# An antibody Fv against a BON domain-containing protein

The starting design is an antibody Fv that sits across a loop and the neighbouring helices of its target, a BON domain-containing protein from an Armatimonadota bacterium.

Target: MSIVDASMTRDLRREIAKHPVDSSRLEVHVTHGVAYLRGRLDKLRGYHEDLDLGEELARIIKVLRNKPGIRDVVCEVELGGPTLRERLAAESGLRRRRQ

Starting design: VH: QVQLQQSDAELVKPGASVKISCKASGYILTSKLFHWAKQKPEQGLEWIGYINSENGDTKYNEKFKGKATLTADKSSSTAYMQLNSLTSEDSAVYFCKRPGSRHWGQGTTLTVSS VL: DIQMTQSPASLSVSVGETVTITCRASENIRNFLAWYQQKQGKSPQLLVYAASLLADGVPSRFSGSGSGTQYSLKINSLQSEDFGSYYCQHAYNYPFTFGGGTRLEIK

A model of the two together, with the target as the first chain:
């Protein structure tokens, strides 16, 4: 990751932090002006306005696309639930209990 | 967007009870909370509480415990607020809203008069 | 309970002016603050959430700012449709109290 890409990544994380979402499991990086979002976005603990995560993610993407130096945003983020890995681990445990 | 339609205005006598409805319609009910607020002209807005329409969980402003009872019917996407032992202090416009929604319900005017 | 002190209570201004309305919380509400607009005889509408984020469809002449206990709503180049009442509300902890409101009138 270049110094410019690292700086842009920090700027994007700062912007995302303004939004009332839990981004602690969100992966963000910039490569050649393209922002890649992966991982998870969750509802913010303690924020009792139960916002729709899909609508808020869409607003985040719009803001990021307007940042200087950002050519595009590629989003592969899962919303409001466990990752595929976590779901598979939970399903394995549930199946064993049902035996 | 989700639209909220509230029941019609009510004129009732002191000591009666009333049940106000708030029906949600639209393509998605991704949040589960219906919030209620009271507005009197000179006292502004007061938050009454919410109900989670999926599981029935409620949270009340302590000021309204015993006055208001929140219920919901998930199958009809309708939230209800019952107000008991009505007095003139309960005369107000009552609103429902959902989190993040730009538009609230249209309001239900309650007039308590002898 | 968290008290929300809103000022001014009323304000007379002309179209084209810039208006600032303030809301002070009795404790840190961590930007969990919304601003609503209510026109005469209508229900409130969301303008700003999370202190600084505009709701969908809200004109960019509206902006929210602040942190901790001090928050502001600013309206640049006031338009005739902006007259009405404005309320803040926190969503930090129960109960979700409102500010006392600001009535914005034509001078």
């Amino acid at each position: 990751m270049s110094i410019v890409d690292a700086s842009m990544t920090r700027d994007l994380r700062r912007e995302i932090a303004k939004h009332p979402v839990d981004s602690s499991r969100l992966e963000v990086h910039v490569t050649h002006g393209v922002a890649y979002l992966r991982g998870r976005l969750d509802k913010l603990r303690g924020y009792h306005e139960d916002l729709d995560l899909g609508e808020e993610l869409a607003r985040i993407i719009k803001v990021l696309r307007n940042k200087p130096g950002i050519r595009d945003v590629v989003c592969e983020v899962e919303l409001g639930g466990p990752t595929l890995r976590e779901r598979l681990a939970a399903e394995s445990g549930l199946r064993r209990r049902r035996q | 967007q989700v639209q909220l339609q509230q029941s019609d205005a009510e004129l009732v006598k002191p000591g009666a009870s009333v049940k106000i409805s708030c029906k949600a319609s639209g393509y998605i009910l991704t949040s589960k909370l219906f919030h209620w607020a009271k507005q009197k002209p000179e006292q502004g807005l007061e938050w009454i509480g919410y109900i989670n329409s999926e599981n029935g969980d409620t949270k009340y402003n302590e000021k309204f415990k015993g006055k208001a009872t929140l219920t919901a019917d998930k199958s009809s996407s309708t939230a209800y607020m019952q107000l008991n032992s009505l007095t003139s202090e309960d005369s107000a416009v009552y609103f429902c809203k959902r989190p993040g929604s730009r538009h609230w319900g249209q309001g239900t005017t309650l007039t308590v008069s002898s | 309970d968290i008290q929300m002190t809103q000022s001014p209570a009323s304000l007379s201004v002309s179209v084209g002016e810039t208006v600032t309305i303030t809301c002070r919380a009795s404790e840190n509400i961590r930007n969990f603050l919304a601003w609503y607009q209510q026109k005469q005889g209508k229900s409130p509408q969301l303008l700003v959430y999370a202190a600084s984020l505009l709701a969908d469809g809200v004109p960019s002449r509206f902006s929210g700012s602040g942190s901790g206990t001090q928050y502001s709503l600013k309206i640049n180049s006031l338009q005739s449709e902006d007259f009405g009442s404005y309320y803040c509300q926190h969503a930090y902890n129960y109960p979700f109290t409102f500010g006392g409101g600001t009535r914005l009138e034509i001078k």

All structures and binding effects here are computed predictions, and none is measured. Numbering runs sequentially along each chain, without an antibody numbering scheme.

The heavy chain meets the loop's acidic stretch: its Lys97 forms a salt bridge with target Glu49, its Leu33 and Pro99 rest on target Asp50, and its Thr30 hydrogen-bonds to target Asp52. Light-chain Phe32 covers target Leu44 and Tyr47, while light-chain Tyr94 and Phe96 meet target His48. Light-chain Tyr49 and CDR-L2 lie over target His19, Pro20, Glu56 and Arg59.

Each design is made from and compared with the baseline, the best design so far. Only improvements are carried forward.

## The edges of the target loop

Problem: Does light-chain N93H make the binder–target association less stable?

Solution: No, predicted stability is about the same, and Asn93 stays. This CDR-L3 residue only grazes target His48, and histidine finds no lasting partner. The binder shifts, losing contacts that include light-chain Asp56's salt bridge to target Arg59, at no evident cost.

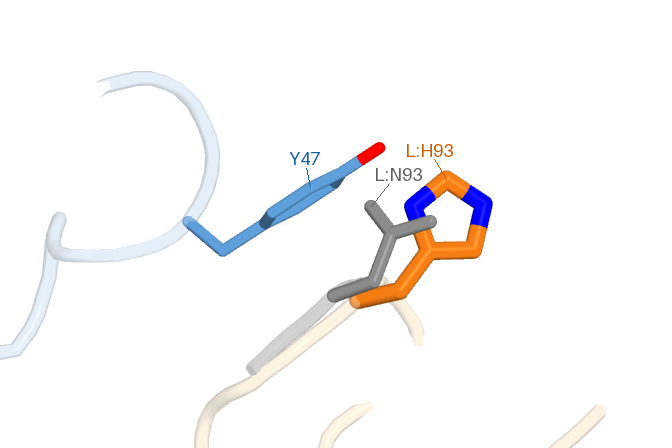
Light-chain N93H near target Tyr47, with the old binder laid onto the new pose, the old side chain gray, the new one orange and target residues blue. In every panel, a dashed line is a polar contact in that particular model; the text counts only contacts that most of the models share.

Problem: Does heavy-chain T30K improve binding, or is it a liability?

Solution: It is a predicted liability. Thr30 in CDR-H1 touches and hydrogen-bonds to target Asp52, whereas the lysine design cannot be placed reliably. Despite its complementary charge, lysine may be too long for a spot that suits a short hydroxyl side chain.

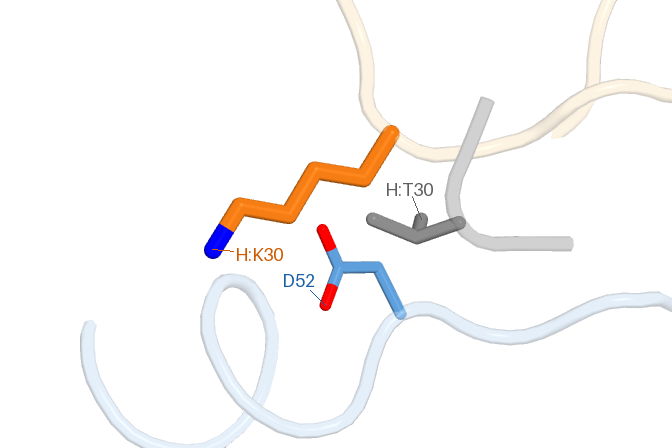
Heavy-chain T30K beside target Asp52.

Problem: Up, down or flat: how does light-chain F32R affect binding?

Solution: Up, by prediction, and F32R joins the baseline. Phenylalanine in CDR-L1 lies against target Leu44 and Tyr47. Arginine keeps the Tyr47 contact and hydrogen-bonds to the backbone of target Gly46, while heavy-chain Ser31 gains a bond to the backbone of target Asp50. Arginine probably helps by combining a stem that packs with a tip that donates hydrogen bonds.

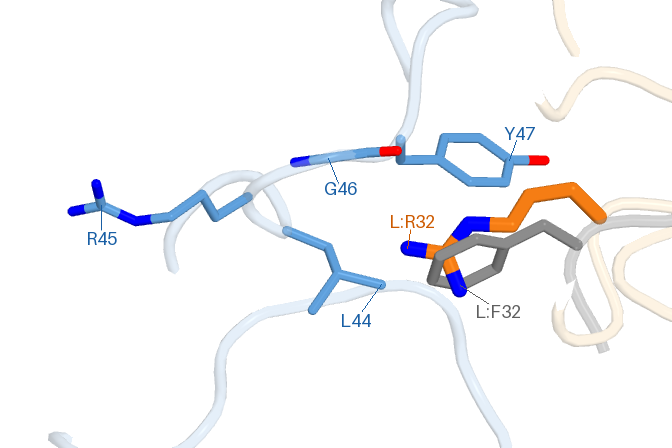
Light-chain F32R with target Leu44, Arg45, Gly46 and Tyr47.

## The middle of the target loop

Problem: Would heavy-chain L33Y bind more weakly than the baseline, or more strongly?

Solution: More weakly, the prediction says. Leu33 in CDR-H1 rests against target Asp50, and with tyrosine no dependable arrangement emerges. The larger ring may be hard to accommodate in these surroundings.

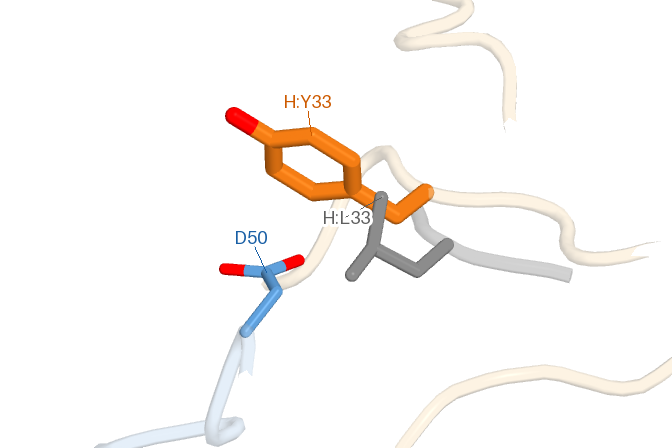
Heavy-chain L33Y beside target Asp50.

Problem: Does light-chain F96R destabilize the association?

Solution: No, computed stability is roughly unchanged, so the baseline stands. This CDR-L3 position trades packing against target His48 for a hydrogen bond to its backbone, and light-chain Tyr94 bonds there too. Hydrogen bonds to target Gly46, Asp50 and Arg59 disappear elsewhere, plausibly cancelling the gain.

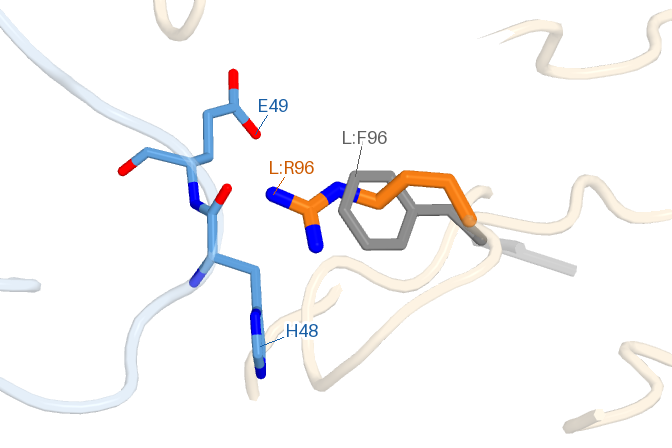
Light-chain F96R with target His48 and Glu49.

Problem: Do heavy-chain L33Y and light-chain F96R together improve binding, or are they a liability?

Solution: They improve predicted binding, and both enter the baseline. The binder settles differently. Heavy-chain position 33 leaves target Asp50, and its tyrosine hydrogen-bonds to target His48 and lies against His48 and Glu49. Light-chain position 96 exchanges packing on His48 for salt bridges to target Glu49 and Asp50.

Heavy-chain Leu29, His35 and Tyr50 also gain contacts, although heavy-chain Lys97 loses its bridge to Glu49. Neither mutation helps alone, so they appear to cooperate, perhaps by favoring a position from which arginine reaches the acidic pair.

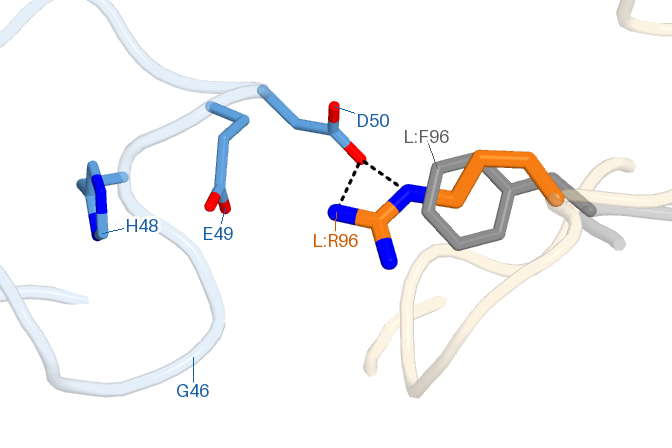
Light-chain F96R with target Gly46, His48, Glu49 and Asp50.

## The loop and its flanking helices

Problem: Does heavy-chain G100K send binding up, send it down or leave it flat?

Solution: Predicted binding goes sharply down. Gly100 in CDR-H3 only brushes target Asp52, Glu55 and Arg59, and the lysine design has no well-defined placement. Acids are nearby, but the site may lack room for a side chain or need glycine's backbone flexibility.

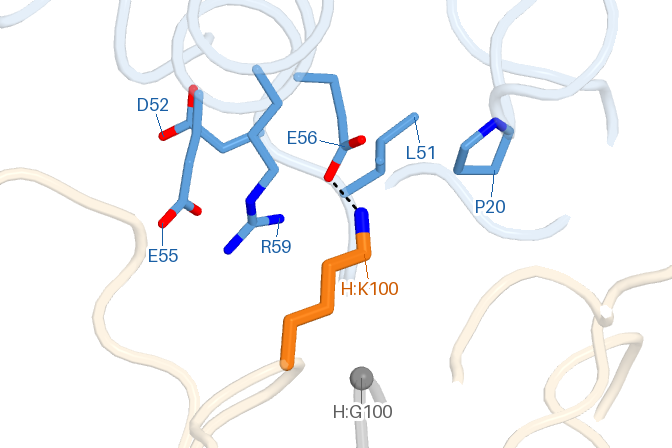
Heavy-chain G100K among target residues including Asp52, Glu55 and Arg59.

Problem: Would light-chain A50D make a weaker binder than the baseline, or a stronger one?

Solution: A far weaker one is expected. Ala50 in CDR-L2 sits against target Pro20, and aspartate leaves the complex's geometry uncertain. Burying a charge against proline's nonpolar ring, near acidic target Glu56, is probably costly.

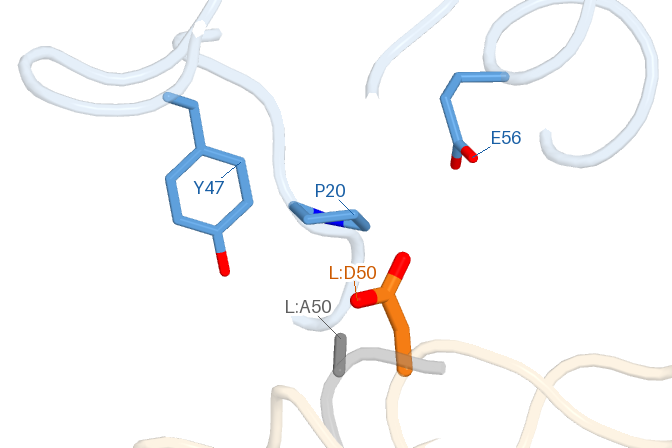
Light-chain A50D with target Pro20, Tyr47 and Glu56.

Problem: Is the association less stable with light-chain Y94D?

Solution: Yes, modelled stability falls. Tyr94 in CDR-L3 hydrogen-bonds to target Glu49 in the baseline, but aspartate holds no contact. Heavy-chain Tyr50 picks up a bond to Glu49, while light-chain Asp56 loses its salt bridge, which in this baseline is to target Lys62. Aspartate is likely too short, and its charge would repel Glu49.

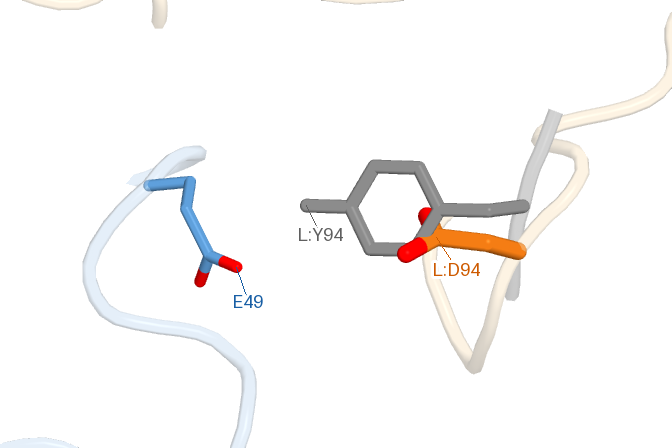
Light-chain Y94D beside target Glu49.

Problem: Is light-chain R96Y an improvement or a liability?

Solution: It is a severe predicted liability. Tyrosine leans on target His48 but forfeits the salt bridges to Glu49 and Asp50. Heavy-chain Tyr33 loses its hydrogen bond to His48, and heavy-chain Leu29 leaves target Asp52 and Glu55. As with L33Y alone, Tyr33 fares poorly with an aromatic residue at light-chain 96, suggesting that it depends on the arginine.

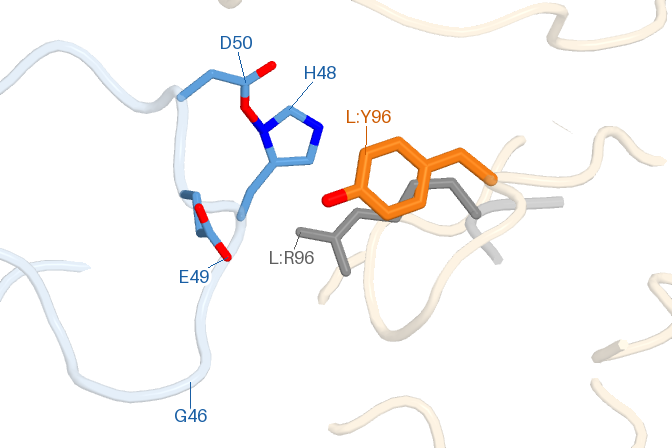
Light-chain R96Y with target Gly46, His48, Glu49 and Asp50.

Problem: Up, down or flat: what does heavy-chain T30S do to binding?

Solution: Flat, as computed, so Thr30 remains. Serine preserves the side-chain hydrogen bond to target Asp52, though the bond from its own backbone lapses, as do light-chain contacts with target Lys62 and Asp50. Taken with T30K, this suggests that a small hydroxyl side chain matters more than threonine's methyl group.

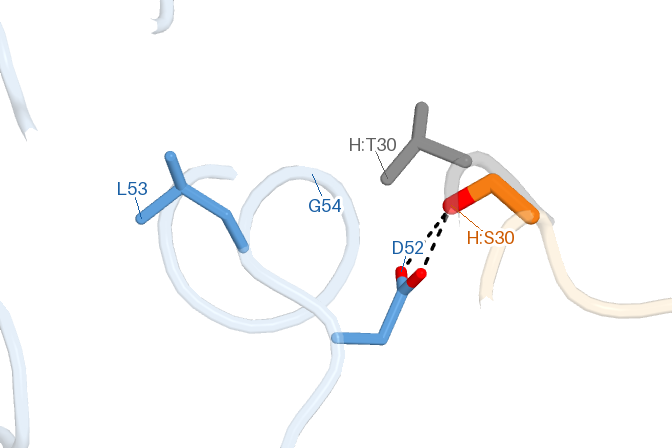
Heavy-chain T30S with target Asp52, Leu53 and Gly54.

Problem: Would a design with light-chain D56Y and R96I bind more weakly or more strongly?

Solution: Much more weakly, by prediction. Neither replacement can form the baseline's salt bridges, from Asp56 to target Lys62 and from Arg96 to target Glu49 and Asp50, and no trustworthy pose results. Losing arginine could be enough, given R96Y, but the mutations' shares cannot be separated.

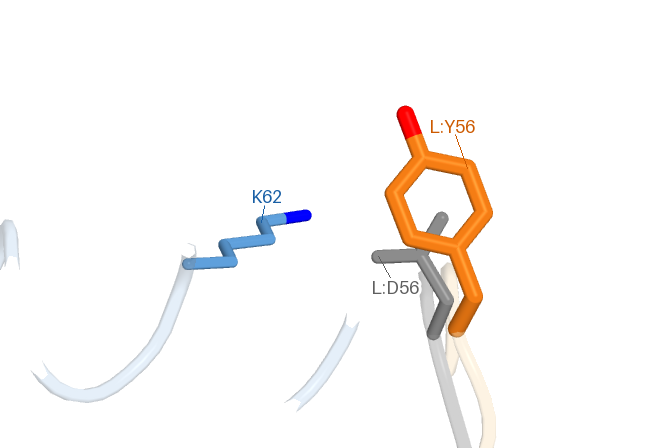
Light-chain D56Y near target Lys62, with the variant laid onto the earlier design's pose.

Problem: Does heavy-chain Y33D make the association less stable?

Solution: Yes, far less stable in the model. Tyrosine's contacts with target His48 and Glu49 vanish, and aspartate makes no steady ones of its own. Heavy-chain His35 and Tyr50 also lose contacts with Glu49. A short acid probably both leaves a gap and repels the acidic loop.

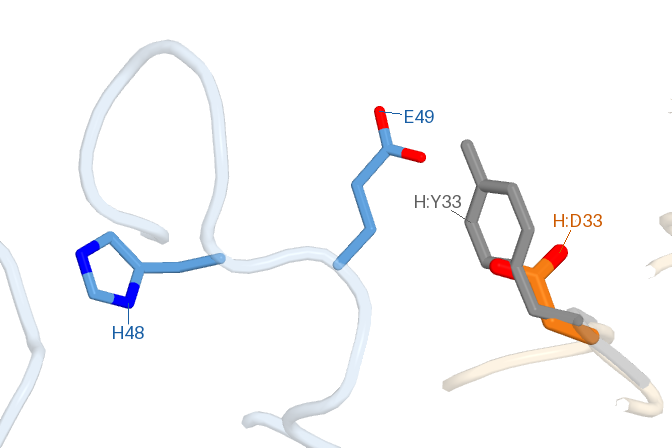
Heavy-chain Y33D with target His48 and Glu49.

Problem: Does light-chain L53Y help binding, or is it a liability?

Solution: It is predicted to be a major liability. Leu53 in CDR-L2 nestles against target Lys18 and His19, while the tyrosine design cannot be positioned with confidence. A long, rigid ring may crowd this helix end.

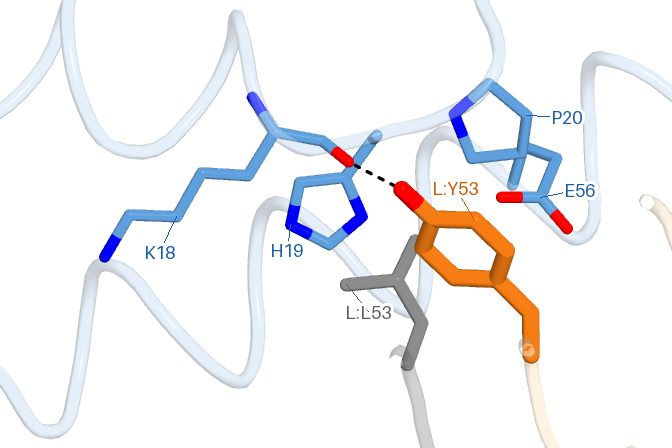
Light-chain L53Y with target Lys18, His19, Pro20 and Glu56.

Problem: Is binding up, down or flat with light-chain R32D?

Solution: Down, in the prediction. Arg32 lies along target Tyr47, whereas aspartate has no persistent partner. The binder moves, and although heavy-chain Arg98 gains a salt bridge to target Glu55, heavy-chain Leu29 and Thr30 lose contacts with target Asp52. Both phenylalanine and arginine reach Tyr47, so aspartate may be too short as well as unsuitably charged.

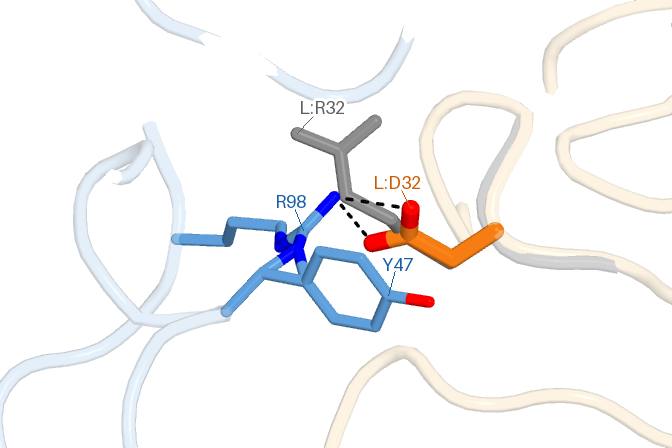
Light-chain R32D with target Tyr47 and target Arg98, the old binder laid onto the new pose.

## Heavy-chain CDR-H3 and CDR-H2

Problem: Would heavy-chain P99R bind more weakly than the baseline, or more strongly?

Solution: Far more weakly, as modelled. Pro99 in CDR-H3 fits against target Asp50 and Leu51. Arginine keeps both contacts and adds a hydrogen bond to the Asp50 backbone, but the pose changes and heavy-chain Leu29 and Thr30 lose contacts with target Asp52. The local gain apparently comes at the expense of CDR-H1's fit.

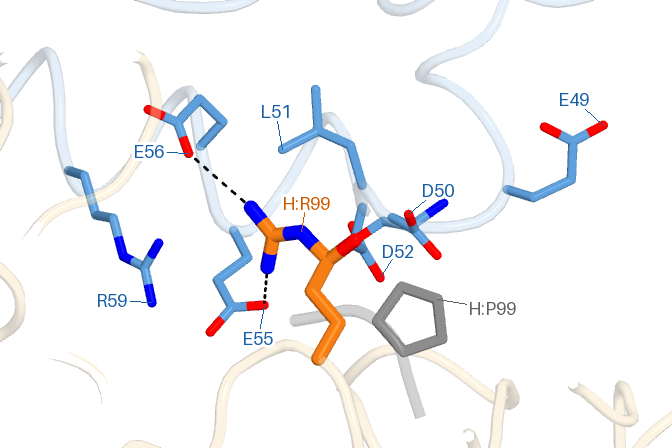
Heavy-chain P99R among target residues including Asp50, Leu51 and Asp52.

Problem: Does heavy-chain S53P reduce the stability of the association?

Solution: No, predicted stability rises greatly, and S53P joins the baseline. Neither serine nor proline at this CDR-H2 position steadily touches the target. Heavy-chain Tyr33 even loses its hydrogen bond to target His48, and light-chain Asp56 its bridge to target Lys62. The contacts do not explain the gain, though proline might stiffen CDR-H2 in a useful shape.

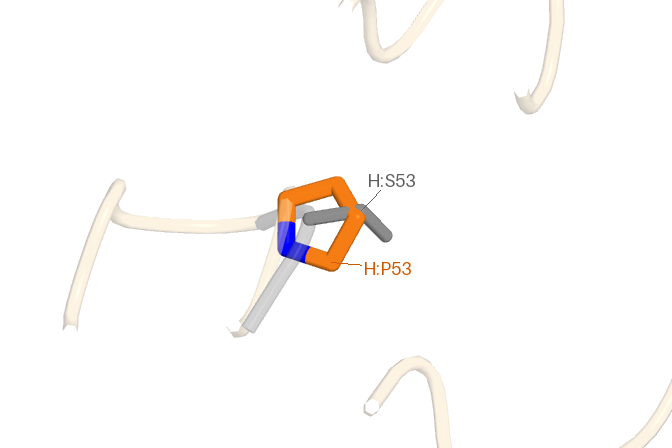
Heavy-chain S53P, with no target residue close enough to draw.

Problem: Does heavy-chain P99N improve binding, or is it a liability?

Solution: It is a large predicted liability. Asparagine hydrogen-bonds to target Glu49 and Asp50 but gives up proline's contact with target Leu51. As the binder shifts, heavy-chain Lys32 gains a salt bridge to target Glu55, while heavy-chain Ser31 leaves target Asp52 and heavy-chain Tyr33 leaves target His48. As with P99R, proline's compact, rigid shape seems worth more than added hydrogen bonds.

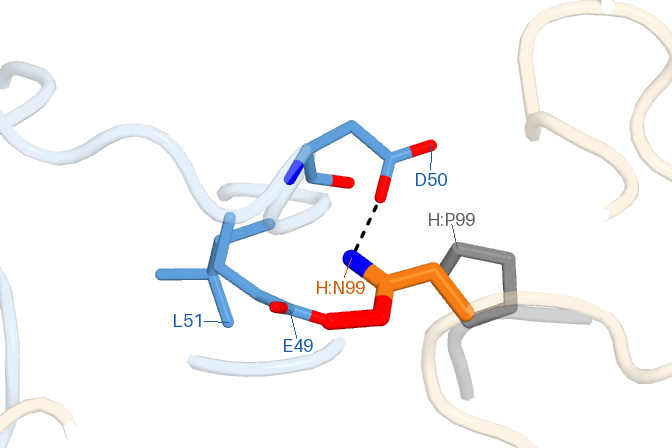
Heavy-chain P99N with target Glu49, Asp50 and Leu51, the old binder laid onto the new pose.

## The whole interface

The best design carries heavy-chain L33Y and S53P with light-chain F32R and F96R, and it is predicted to bind far better than the starting design.

Final design: VH: QVQLQQSDAELVKPGASVKISCKASGYILTSKYFHWAKQKPEQGLEWIGYINPENGDTKYNEKFKGKATLTADKSSSTAYMQLNSLTSEDSAVYFCKRPGSRHWGQGTTLTVSS VL: DIQMTQSPASLSVSVGETVTITCRASENIRNRLAWYQQKQGKSPQLLVYAASLLADGVPSRFSGSGSGTQYSLKINSLQSEDFGSYYCQHAYNYPRTFGGGTRLEIK

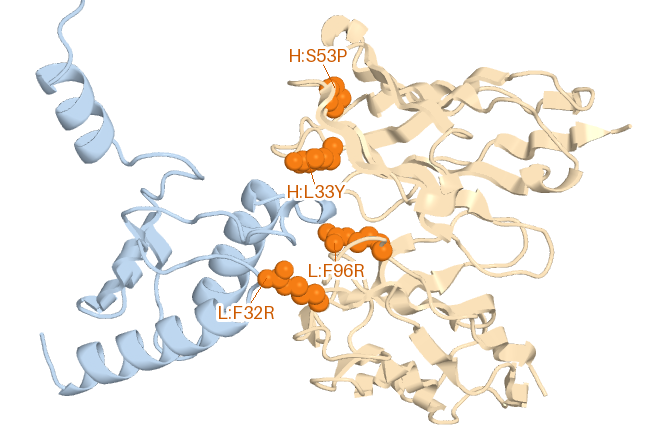
The final complex, with the target pale blue, the binder pale orange and side chains that differ from the start as orange spheres.

The predictions favor a binder that closely follows the target from Arg45 to Asp52. At the centre, they favor light-chain Arg96 bridging target Glu49 and Asp50, paired with heavy-chain Tyr33 against target His48 and Glu49. Around that pair, they favor a long hydrogen-bond donor at light-chain 32 for target Tyr47 and the nearby backbone, tyrosine at light-chain 94 for Glu49, and a small hydroxyl side chain at heavy-chain 30 for Asp52.

Shape appears to matter alongside charge. The predictions prefer proline at heavy-chain 53 and 99, glycine at heavy-chain 100, and modest nonpolar side chains at light-chain 50 and 53 against target Pro20 and His19. Light-chain Tyr49 hydrogen-bonds to target Glu56 and Arg59, though no mutation tests it.

They disfavor aspartate in place of residues that touch the loop or target Pro20, extra bulk at the flanks, and positive charges added merely because acids are near. They also argue against judging a mutation only in isolation, since the central pair helps only in combination.